Minibinder variants against a bacterial calcineurin-like phosphoesterase domain-containing protein

Target sequence: MVYFIADTHFGEENIRLYENRPFVDITEMDNVLQKRWNSRVNQQDTIYVLGDFGANGQEKEILAQLNGRKFLVKGNHDIQTNQYYRDCGFMEVYDYPIIFKDFWILSHEPLYVNTNMPYANIFGHVHNSPIFKTYSNQHYCVSVERTQYAPISFDEIIMTIQKSNNS

Starting binder sequence: QNPLENKYSPEQRKEFKRLFKLFLKLAKKKNKKKWKEYFRLLGKKLGYLGSFFDPNEKPKELSPEESLKALKEVIEEIKKN

The site on this phosphoesterase domain was mostly loops, including Asp95 to Pro97, Asp102 and Phe103, and a long stretch from Glu109 to Tyr119, with Ile99 and Ile105 contributed by strands. The helical binder had 81 residues, so every residue numbered higher than that belongs to the target. All structures and binding effects here were computed, and none was measured.

1. Modeling suggested that, upon mutation of phenylalanine 20 to tyrosine, the binder retained its affinity. In the second helix, either ring lay against the target's Ile99, Ile105, Met117 and Tyr119. The added hydroxyl found no hydrogen-bond partner on the target, so the shared aromatic ring probably did the work. The starting design stayed in place.

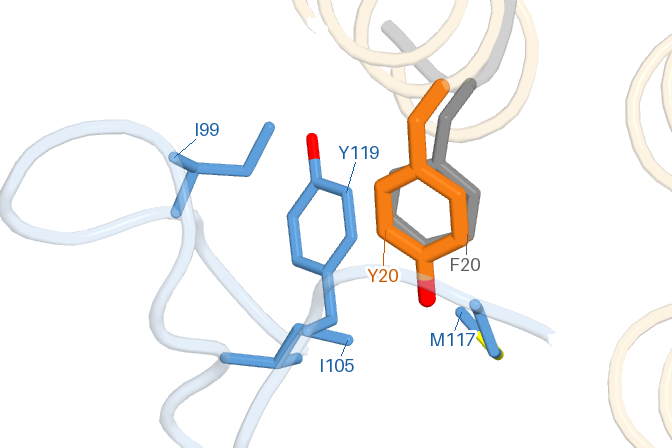
Phenylalanine 20 to tyrosine beside Ile99, Ile105, Met117 and Tyr119, with the old side chain gray, the new one orange and target residues blue. These views use one predicted model apiece and draw its polar contacts as dashes; only those that persist from model to model count as bonds in the text.

2. Changing asparagine 31 to glycine was a predicted improvement. Neither residue made steady contact with the target from this loop between the second and third helices. Glycine may have eased the turn, since it allows backbone angles that most residues resist. Elsewhere, the binder's Arg13 and Lys17 gained contact with target Phe103, while Lys17 left Pro118 and Tyr119. Gly31 was carried forward.

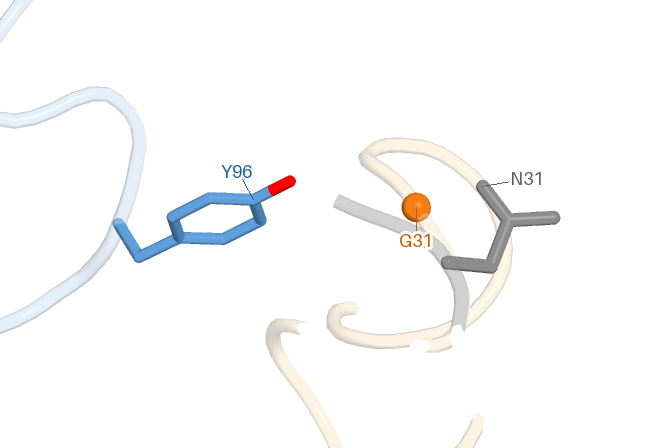
Asparagine 31 to glycine, with target Tyr96.

3. With glutamine 1 to tyrosine, tryptophan 35 to lysine, phenylalanine 53 to valine and proline 55 to isoleucine, the design was predicted to fall far short of the best design so far. Trp35, in the third helix, had covered the target's Tyr96 and Pro97, whereas lysine only hydrogen-bonded to the Asp95 backbone. In the binder's loops, Tyr1 settled against Ile158 and Gln162, Val53 still met Phe132, and Ile55 had no lasting partner. Losing the ring at 35 was a plausible cause, though no mutation was isolated.

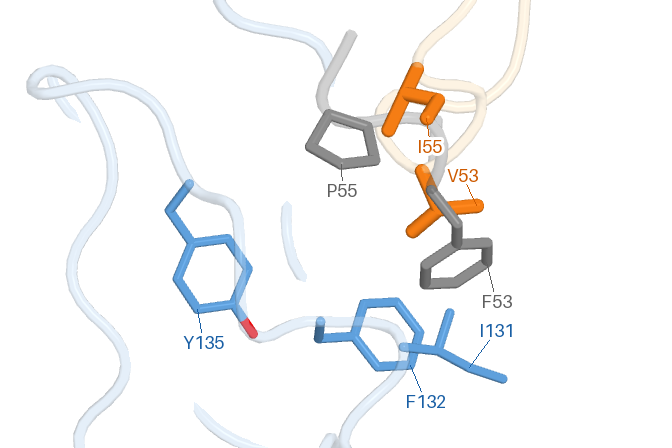
Phenylalanine 53 to valine and proline 55 to isoleucine, with target Ile131, Phe132 and Tyr135.

4. Where leucine 62 was changed to threonine, predicted affinity slipped. This loop residue kept its backbone hydrogen bond and packing with target Asn116, and threonine even added a hydrogen bond to it. The contacts did not explain the loss, but an extra hydrogen bond need not repay the cost of taking polar groups out of water.

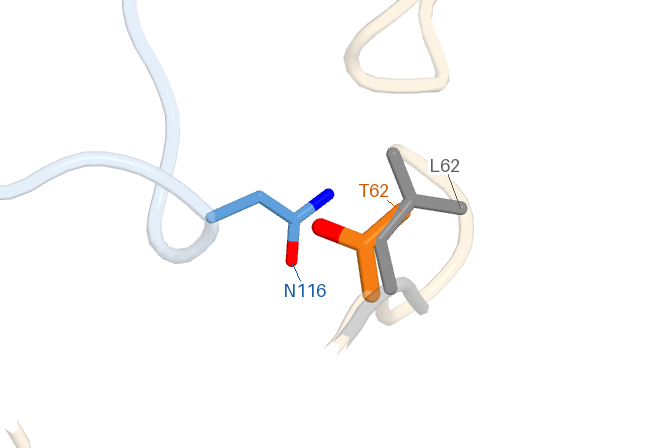
Leucine 62 to threonine, with target Asn116.

5. Introducing serine 67 to threonine gave looser binding in the model. Both residues hydrogen-bonded from the fourth helix to the backbone of target Asn116. Threonine also pressed against Asn116, while the binder's Leu46 stopped doing so. The extra methyl group may have crowded a spot that serine already fitted.

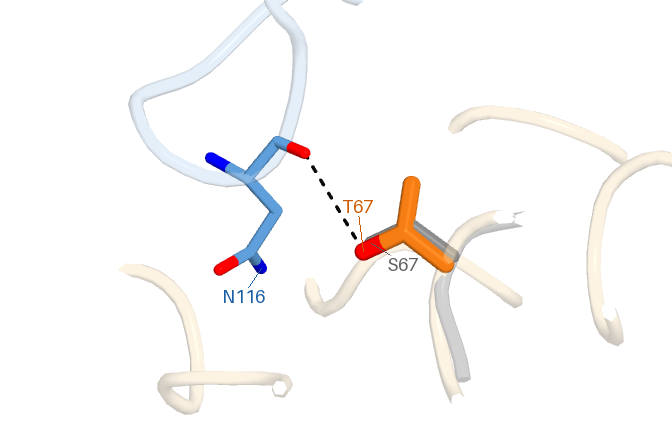
Serine 67 to threonine, with target Asn116.

6. Modeling suggested that, with phenylalanine 20 to tryptophan and phenylalanine 39 to valine, the binder lost affinity. Trp20 kept the target's Ile99, Ile105 and Tyr119 but lost Met117. In the third helix, Phe39 had rested on Pro97 and Leu111, while the shorter valine only grazed Leu111 and Tyr112. Poorer hydrophobic packing was a likely reason, and either mutation could have contributed.

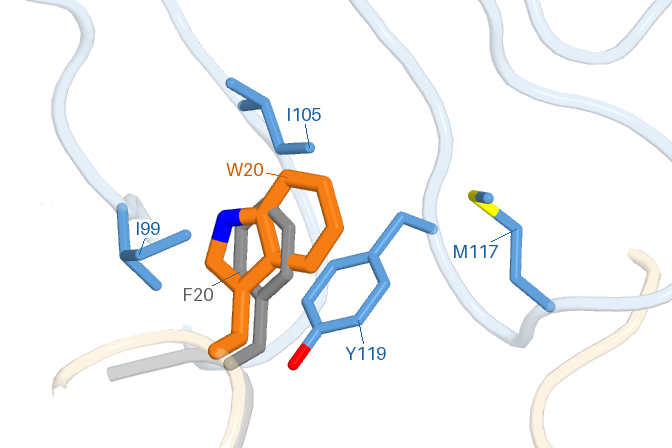
Phenylalanine 20 to tryptophan, with target Ile99, Ile105, Met117 and Tyr119.

7. Glutamate 61 to isoleucine came out as a neutral change in the predictions. Glutamate had only brushed target Asn116, and isoleucine was similarly peripheral to Thr115 and Asn116. This loop side chain seemed too lightly engaged for the swap from charged to hydrophobic to matter, and Glu61 stayed.

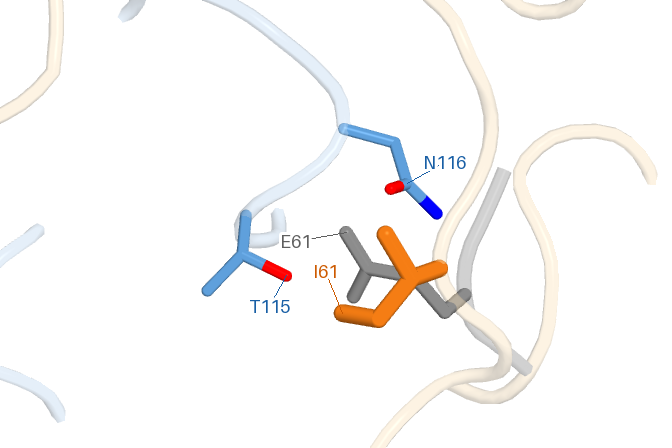
Glutamate 61 to isoleucine, with target Thr115 and Asn116.

8. With lysine 7 to arginine, the design was predicted to match the best design so far. Both long, positively charged side chains reached from the first helix to hydrogen-bond with the backbone of target Thr115. Arginine's additional donors apparently offered nothing more, so it was not kept.

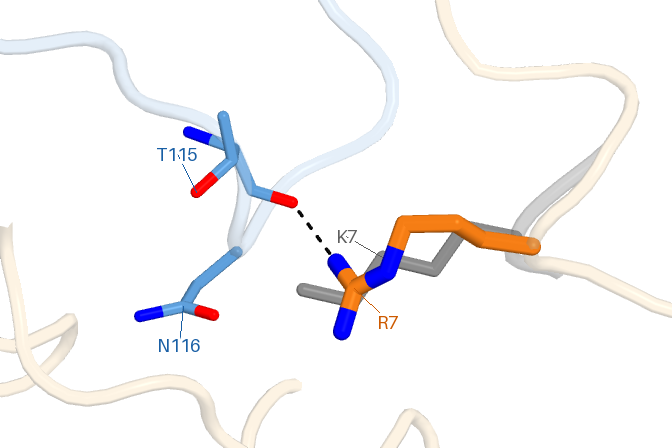
Lysine 7 to arginine, with target Thr115 and Asn116.

9. Where tryptophan 35 was changed to phenylalanine, predicted affinity climbed. The smaller ring still covered the target's Tyr96 and Pro97. Nearby, the binder's Lys32 gained packing and a backbone hydrogen bond with Tyr96, and Phe39 reached Tyr112. A compact aromatic may have let the third helix seat more closely while preserving the packing that lysine had given up. Phe35 was carried forward.

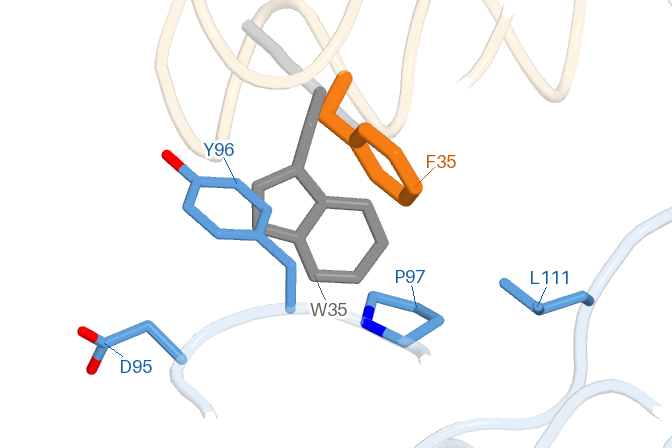
Tryptophan 35 to phenylalanine, with target Asp95, Tyr96, Pro97 and Leu111.

10. Introducing leucine 46 to serine left modeled binding steady. This third-helix residue kept its backbone hydrogen bonds to the target's Asn114 and Asn116 and its contact with Met117, although it no longer packed against Asn116. Main-chain bonds need no particular side chain, which may explain the tolerance. Leu46 stayed.

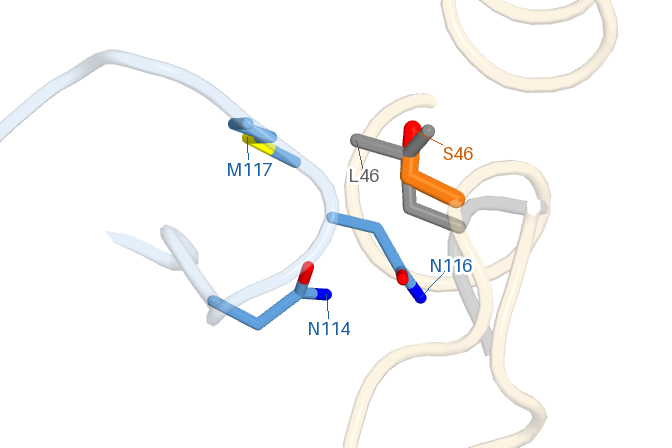
Leucine 46 to serine, with target Asn114, Asn116 and Met117.

11. Modeling suggested that, upon mutation of lysine 17 to arginine, the binder kept its affinity. From the second helix, each residue lay along the target's Asp102 and Phe103 and formed a salt bridge with Asp102. Either positive charge on a long side chain seemed adequate, and lysine was retained.

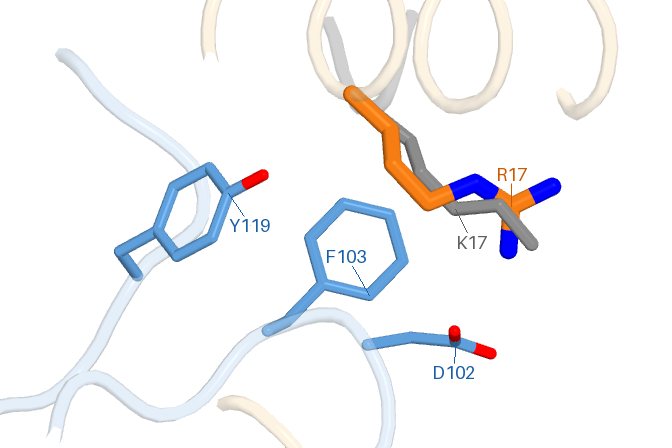
Lysine 17 to arginine, with target Asp102, Phe103 and Tyr119.

12. Together, glutamine 1 to tyrosine, lysine 7 to threonine, lysine 32 to asparagine and phenylalanine 53 to tyrosine were a large predicted setback. Thr7 lost the hydrogen bonds to the target's Thr115 and Asn116. Asn32, in the third helix, lost the salt bridge to Asp95 and all contact with Tyr96. Tyr53 kept Phe132 but left Pro110 and Tyr135, while Tyr1 again met Ile158 and Gln162. The shorter, neutral replacements for the lysines probably lacked reach or charge, but the blame could not be divided.

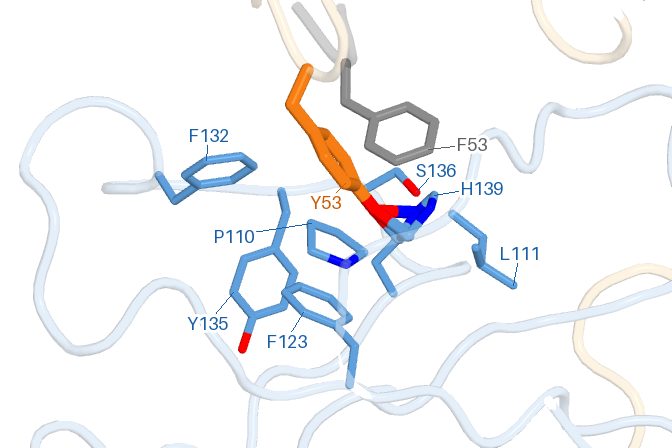
Phenylalanine 53 to tyrosine, with target residues including Pro110, Phe132 and Tyr135.

13. With leucine 46 to histidine, the design was computed to be level with the best design so far. Histidine reproduced the backbone hydrogen bonds to the target's Asn114 and Asn116 and the packing against Asn116 and Met117. As with serine, this pointed to the main chain as the important part of position 46. Leucine again stayed.

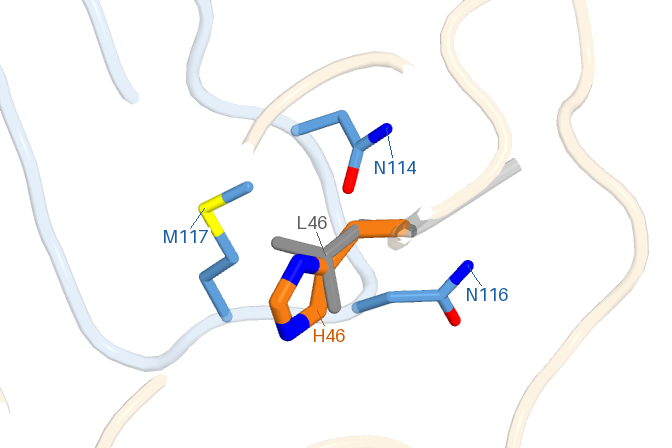
Leucine 46 to histidine, with target Asn114, Asn116 and Met117.

14. Where phenylalanine 53 to proline was combined with proline 59 to threonine, predicted affinity rose. Both sat in the binder's long loop. Phe53 had touched the target's Pro110, Phe132 and Tyr135, whereas proline lay along Pro110, Leu111 and Tyr112. Thr59 kept the contact with Asn114, and the binder's Pro55 gained one with His139. Moving a rigid proline may have reshaped the loop favorably, though neither mutation was tested alone. Both were carried forward.

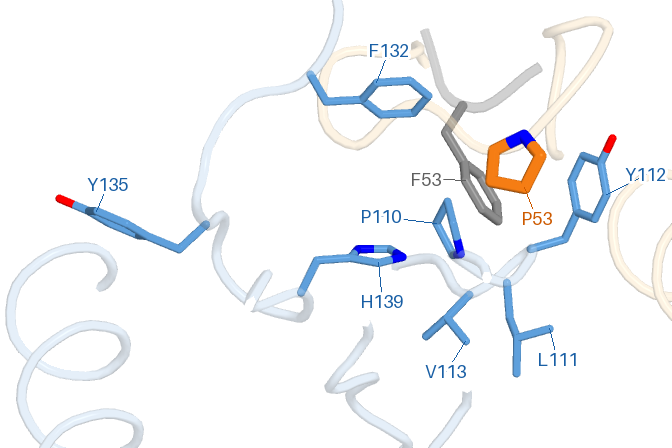
Phenylalanine 53 to proline, with target residues including Pro110, Leu111, Tyr112 and Phe132.

15. Introducing phenylalanine 20 to isoleucine and lysine 28 to alanine, both in the second helix, loosened predicted binding. Ile20 held on to target Tyr119 but lost Ile99, Ile105 and Met117. Ala28 still touched Tyr96, without the backbone hydrogen bond. Isoleucine seemed too short to span the patch that a ring had covered, although the change at 28 may have shared the cost.

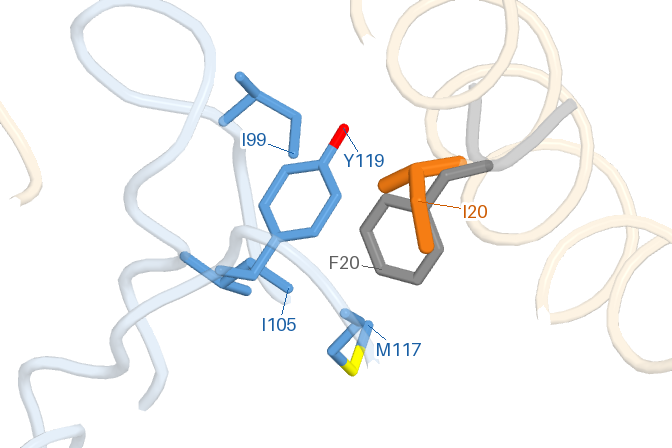
Phenylalanine 20 to isoleucine, with target Ile99, Ile105, Met117 and Tyr119.

16. Modeling suggested that, with arginine 13 to leucine, leucine 24 to methionine, glycine 47 to histidine and glutamate 57 to proline, the binder gained affinity. In the second helix, Leu13 met the target's Phe103 and Pro118, where arginine had lacked a stable partner, and Met24 reached Pro97 as well as Ile99. In the long loop, Pro57 made a new contact with Asn114, while His47, like glycine, only skimmed Asn114 and Asn116. Broader nonpolar packing plausibly helped, but the credit belonged to the set, which was carried forward.

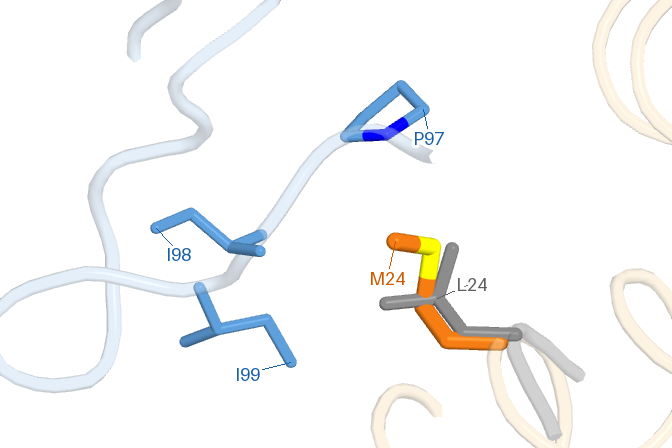
Leucine 24 to methionine, with target Pro97, Ile98 and Ile99.

17. Phenylalanine 52 to glutamate was predicted to be a neutral change. In the starting design this loop residue had lain against the target's Pro110, Leu111 and Tyr112, but by now it only brushed Tyr112, as did glutamate. The ring probably had little left to contribute. The mutation was not kept.

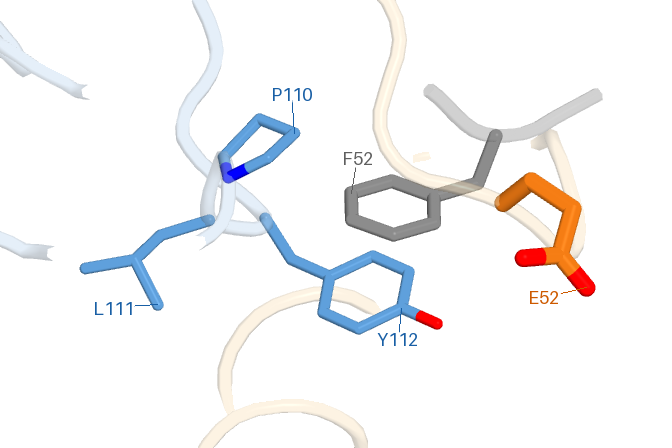
Phenylalanine 52 to glutamate, with target Pro110, Leu111 and Tyr112.

Design 16 was the best overall, ranking far above the start with a confidently predicted interface. It differed from the start by Leu13, Met24, Gly31, Phe35, His47, Pro53, Pro57 and Thr59.

Final binder sequence: QNPLENKYSPEQLKEFKRLFKLFMKLAKKKGKKKFKEYFRLLGKKLHYLGSFPDPNPKTKELSPEESLKALKEVIEEIKKN

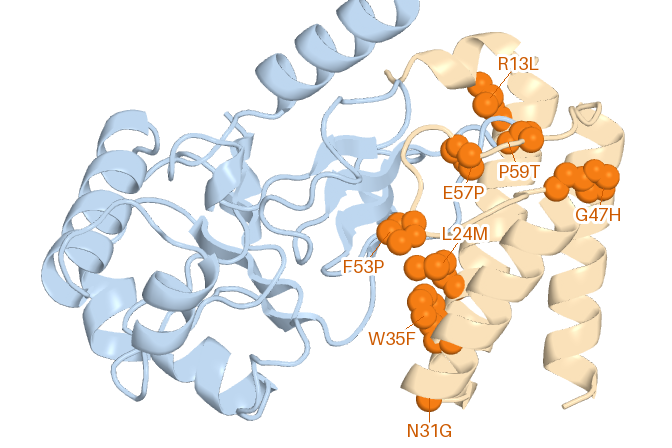
The final complex, with the target pale blue, the binder pale orange and side chains that differ from the start as orange spheres.

For this target, the predictions favored well-sized hydrophobic side chains on the binder's second and third helices. Position 20 suited phenylalanine or tyrosine across the target's Ile99, Ile105 and Tyr119, and position 35 did better with phenylalanine than tryptophan over Tyr96 and Pro97. Phe39 covered Leu111 and Tyr112. Leu13 and Met24 extended this nonpolar face, and prolines at 53 and 57 fitted the target's long loop, though these were only tested in combinations. Glycine was favored in the turn at 31.

The favored polar contacts came from long, positive side chains, with binder position 7 reaching the Thr115 backbone and positions 17, 32 and 36 pairing with Asp102, Asp95 and Glu109, respectively. The binder's backbone at 46, 60 and 62, together with a small serine at 67, held target Asn116. Side chains at 46 and 61, and at 52 in the final loop, tolerated the changes tried. The predictions argued against threonine at 62 or 67, and against combinations that removed the rings at 20, 35 or 39 or shortened the lysines at 7 and 32.